Student: What surface does this minibinder cover? The target is a LUSH-like general odorant-binding protein from Staphylinoidea beetles.

Target: MKRLTLGLILLITINCCFSLTEKQMKSAAKLVRNSCIPKSKVTEAQVMKLHAGDWADESNPIKCYMNCALSMLKVCKKNGEFDLEAALKQVPTLPESRQEPTASSMKKCGEEVQANDDKCDSSWRFAKCLYFDNPENYFLP

Starting binder: QMSLAELERAYQELRQRFFDLLDALVPREENDDDDDDDDDRAARVEELFDILDESMDVRQAIKQLQ

Tutor: Its two helices cover a mostly helical patch, from around target Phe18 across Leu31 and Val32 to Leu73, Lys74, Lys89 and Gln90. All structures and binding effects here are computed, not measured.

Student: With the binder carrying leucine in place of Arg15, alanine in place of Leu52 and tyrosine in place of Asp57, is it predicted to hold on as well?

Tutor: No, far less well. Leu15 still meets target Phe18, but Ala52 loses the packing against target Phe18 and Thr93. The salt bridges from positions 53 and 57 to target Lys89 also disappear. Any of these losses could contribute.

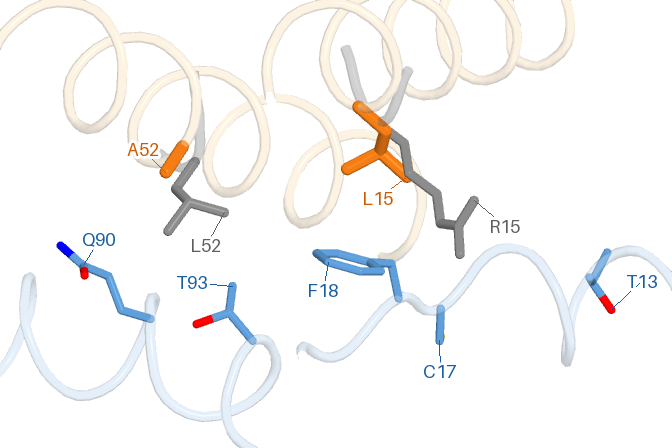
Leucine for Arg15 and alanine for Leu52 near target Phe18 and Thr93, with old side chains gray, new ones orange and target residues blue. Dashes in these pictures mark polar contacts in a single prediction; the text counts only contacts that most of the models share.

Student: Evaluate methionine in place of both Phe18 and Leu22, with glutamate in place of Phe49.

Tutor: A much worse predicted binder, with no reliable placement. Binder Phe18 lay against target Phe18 and Leu20, Leu22 against Gln24 and Ala28, and Phe49 against Val32, Leu73 and Lys74. A charge on that last, largely oily patch may be costly, but it isn't tested alone.

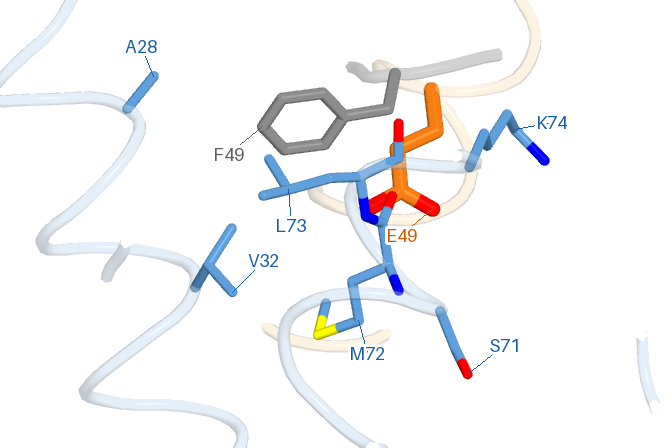
Glutamate for Phe49, overlaid on the earlier pose, near target Val32, Leu73 and Lys74.

Student: Do methionine in place of Phe49, glutamine in place of Asp53 and alanine in place of Asp57 weaken predicted binding?

Tutor: Yes, greatly, and the pose is again uncertain. The mutant gives up an aromatic ring and both acidic partners of target Lys89, so the cause can't be singled out.

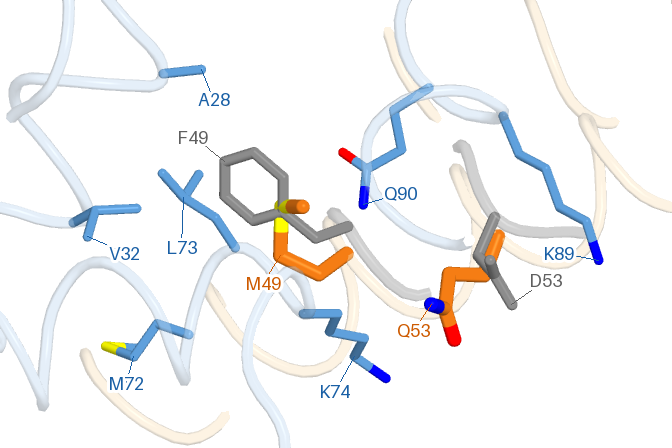
Methionine for Phe49 and glutamine for Asp53 near target Leu73, Lys74 and Lys89.

Student: What's the outcome of asparagine in place of Gln12, tryptophan in place of Leu25 and tyrosine in place of Arg41?

Tutor: A large predicted reduction. The shorter Asn12 loses target Ile14, while Tyr41 gains Asn34 and Ser35. Trp25 keeps target Leu31, though its bulk may fit poorly. Added contacts don't guarantee a gain.

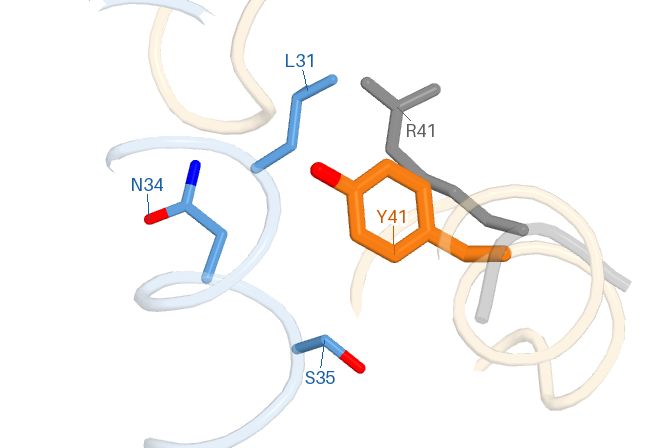
Tyrosine for Arg41 near target Leu31, Asn34 and Ser35.

Student: With leucine in place of Glu8, phenylalanine in place of Tyr11 and glutamate in place of Leu52, does it hold on as well?

Tutor: No, it's modelled as far weaker, without a trustworthy pose. Glu8 had no stable partner, whereas Tyr11 and Leu52 both touched target Phe18. An acid beside that ring is one plausible cause.

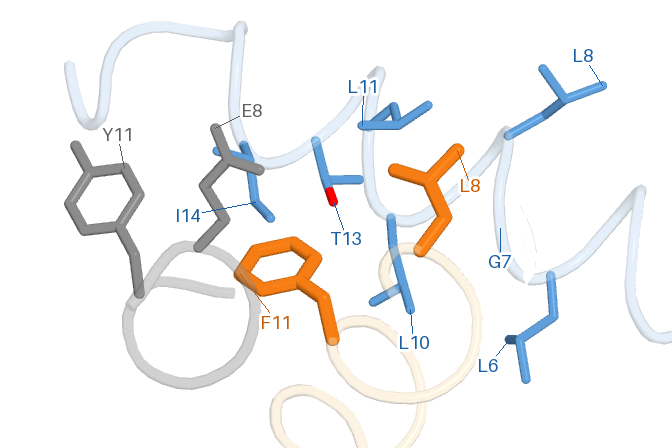
Leucine for Glu8 and phenylalanine for Tyr11, overlaid on the earlier pose, near target Leu11 and Ile14.

Student: How would you rate glutamine in place of Glu29?

Tutor: Equivalent, by prediction. Neither side chain at this loop position keeps contact with the target, so the charge seems unimportant.

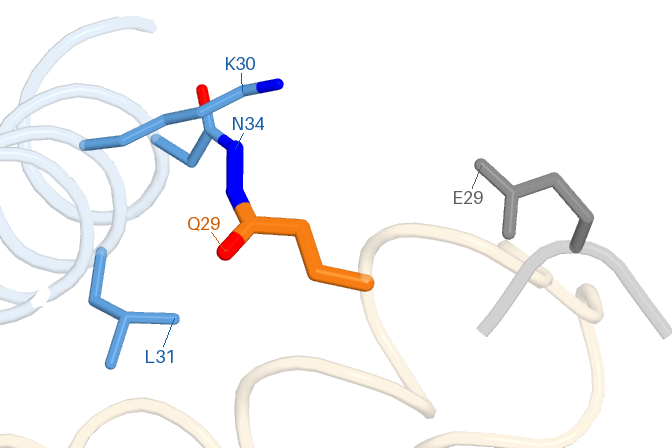
Glutamine for Glu29, with the old binder overlaid on the new pose, near target Lys30, Leu31 and Asn34.

Student: Does it bind less well with valine in place of Arg15, leucine in place of Phe49 and asparagine in place of Asp53?

Tutor: No, about as well in the model. Val15 still meets target Phe18, and Leu49 covers Val32, Met72 and Leu73, so a ring isn't essential there. Asn53 loses the salt bridge to target Lys89 but keeps the hydrogen bond to Gln90.

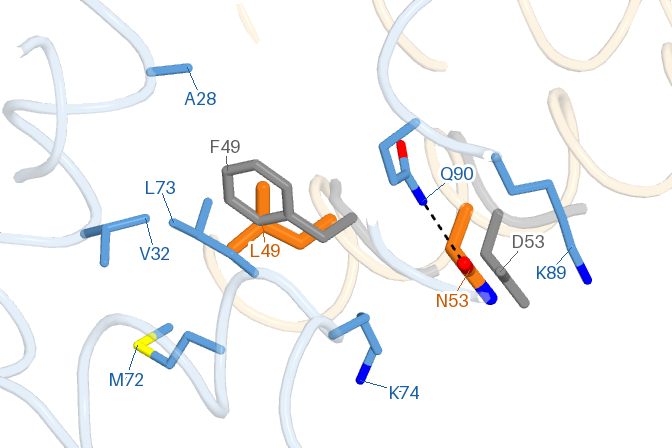
Leucine for Phe49 and asparagine for Asp53 near target Val32, Leu73 and Gln90.

Student: What comes of tyrosine in place of Leu22, alanine in place of Arg41 and methionine in place of Glu46?

Tutor: No meaningful predicted shift. Tyr22 keeps target Gln24 and trades Ala28 for Ser27. Ala41 gives up a glancing contact with target Leu31, and Met46 settles against Met72. Small gains and losses may cancel.

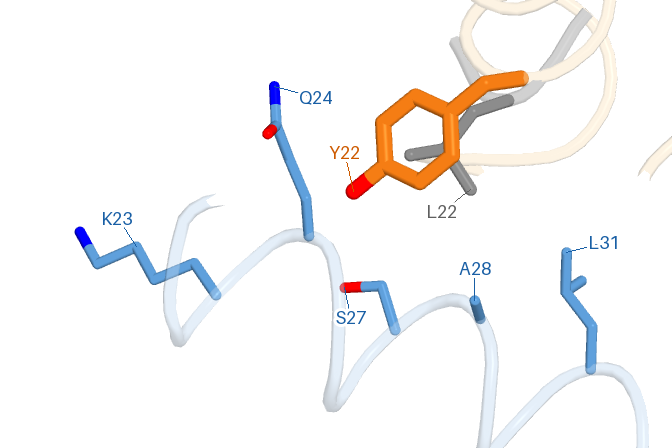
Tyrosine for Leu22 near target Gln24, Ser27 and Ala28.

Student: Does it hold on as well with methionine in place of Val45?

Tutor: No, predicted binding falls sharply. Valine, on the second helix, touches target Leu31 and Met72; methionine keeps only Leu31. Both are hydrophobic, so the spot probably needs valine's compact shape.

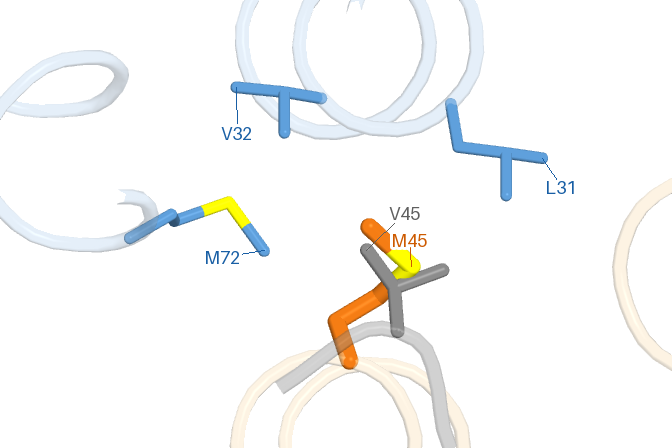
Methionine for Val45 near target Leu31, Val32 and Met72.

Student: Is glutamine in place of Glu8 better, worse or equivalent?

Tutor: Equivalent in the model. This peripheral first-helix position goes from no lasting contact to merely brushing target Leu11.

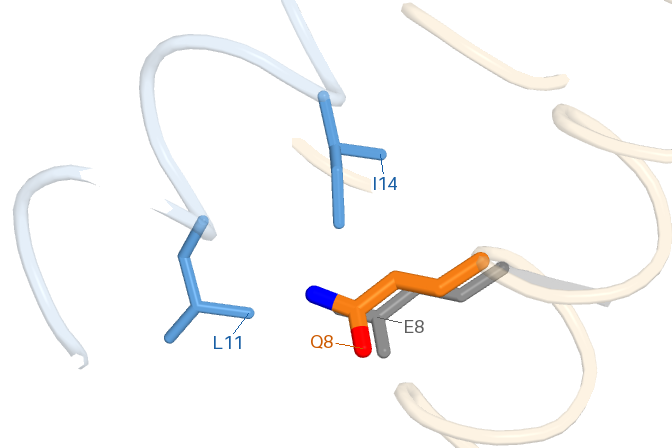
Glutamine for Glu8 near target Leu11 and Ile14.

Student: Is binding weaker with glutamate in place of Arg9, threonine in place of Leu25 and leucine in place of Val26?

Tutor: Yes, it's predicted to be weaker. Position 9 stays off the target. Leu26 now rests on target Ser27 and Leu31, and the smaller, more polar Thr25 still reaches Leu31. Elsewhere, contacts with target Ala28, Thr93 and Phe18 are lost, suggesting a shifted fit.

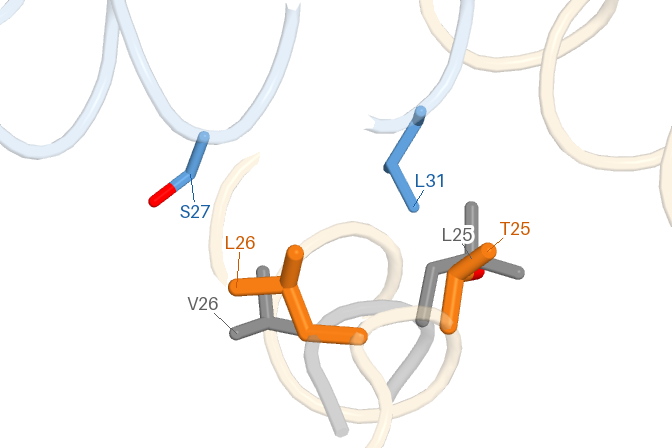
Threonine for Leu25 and leucine for Val26 near target Ser27 and Leu31.

Student: What's the outcome of arginine in place of Leu52?

Tutor: A predicted improvement. Leucine touched target Phe18 and Thr93. Arginine leaves Phe18, keeps Thr93 and hydrogen-bonds to Gln90 and the backbone of Leu73. Its long chain apparently delivers donors to acceptors that leucine, alanine and glutamate can't satisfy. This mutant replaces the starting sequence as the working design.

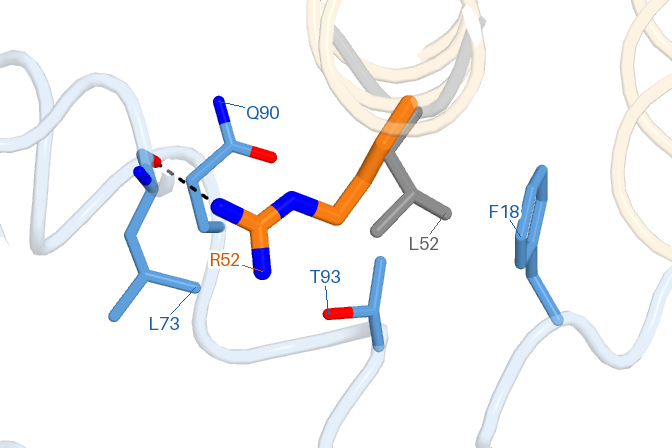
Arginine for Leu52 near target Leu73, Gln90 and Thr93.

Student: With glycine in place of Tyr11, does it hold on as well as the working design?

Tutor: Yes, about as well by prediction, despite losing the ring's contact with target Phe18. Other binder residues around that phenylalanine may suffice.

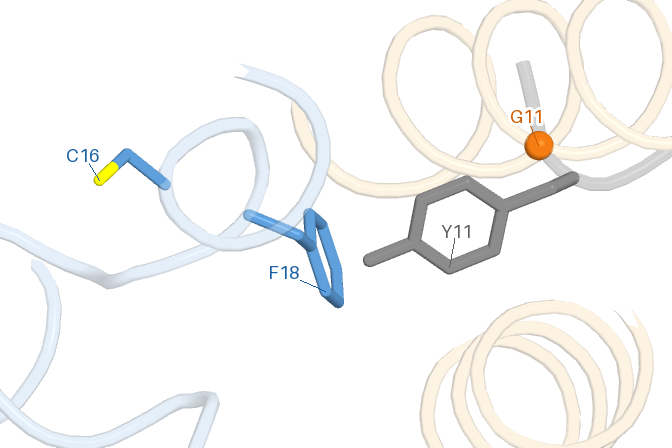
Glycine for Tyr11 near target Cys16 and Phe18.

Student: Evaluate glutamine in place of Glu29 on this background.

Tutor: Again equivalent in the model. The loop residue has no stable target partner before or after.

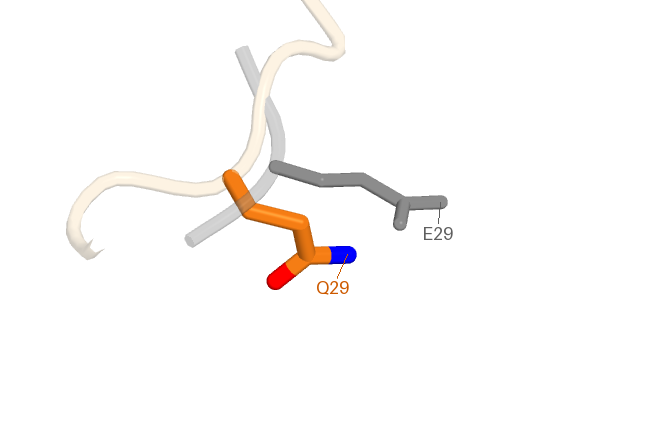
Glutamine for Glu29, with no target residue close enough to draw.

Student: Does it bind less well with phenylalanine in place of both Tyr11 and Leu22, and serine in place of Asp53?

Tutor: No, it's predicted to bind better, and becomes the working design. Phe11 adds target Asn15 and Cys16 to its Phe18 contact, while Phe22 adds Ser27 to Gln24 and Ala28. Ser53 loses the bonds to target Lys89 and Gln90. Broader ring packing may outweigh that, but no change earns the credit alone.

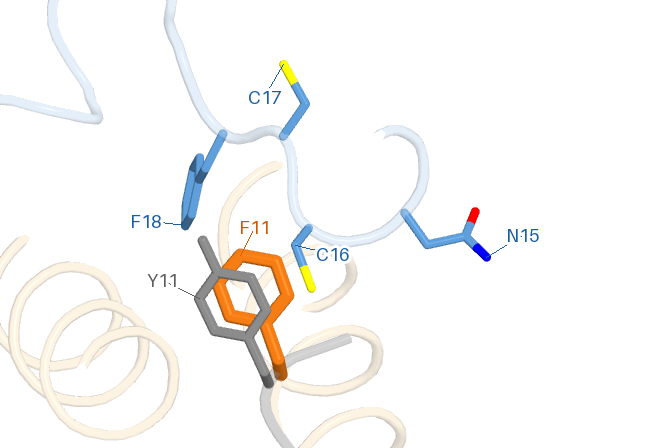
Phenylalanine for Tyr11 near target Asn15, Cys16 and Phe18.

Student: What results from lysine in place of Glu8, with alanine in place of both Arg28 and Ser55?

Tutor: No meaningful predicted shift, so these changes aren't kept. Positions 8 and 28 stay off the target, and Ala55 meets target Phe18 as serine did.

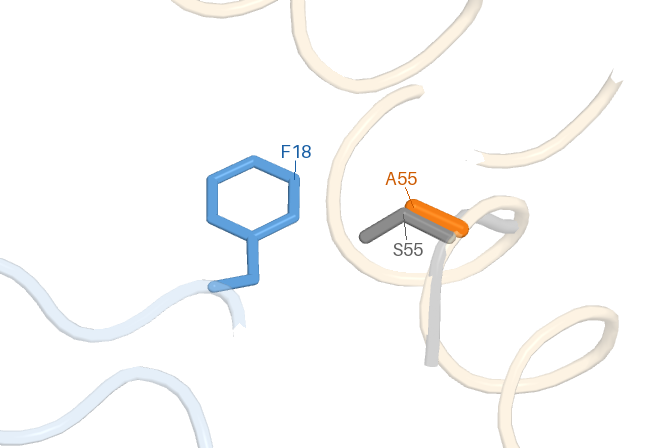
Alanine for Ser55 beside target Phe18.

Student: Which design comes out best?

Tutor: The one with Phe11, Phe22, Arg52 and Ser53, whose interface is confidently predicted: QMSLAELERAFQELRQRFFDLFDALVPREENDDDDDDDDDRAARVEELFDIRSESMDVRQAIKQLQ

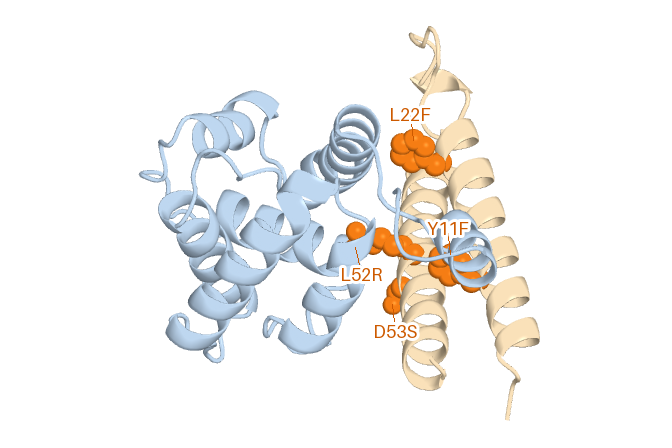
The final complex, with the target pale blue, the binder pale orange and the changed side chains as orange spheres.

Student: So what does this target want?

Tutor: The predictions favor hydrophobic cover for target Phe18 and Leu20, supplied by binder Phe18, Phe19 and Met56. They favor compact valine at 45 and arginine at 52, the positions with the clearest single-change evidence. Leucine at 25 and phenylalanine or leucine at 49 suit the oily patch around target Leu31, Val32 and Leu73. Phenylalanines at 11 and 22 are favored as a set with Ser53. Binder Glu46 and Asp50 pair with target Lys74, and Asp57 with Lys89, while the acid at 53 is dispensable.

Avoid methionine at 45. Be wary of glutamate at 49 or 52 and of replacing Leu25 or Asp57, though those warnings rest on combined changes.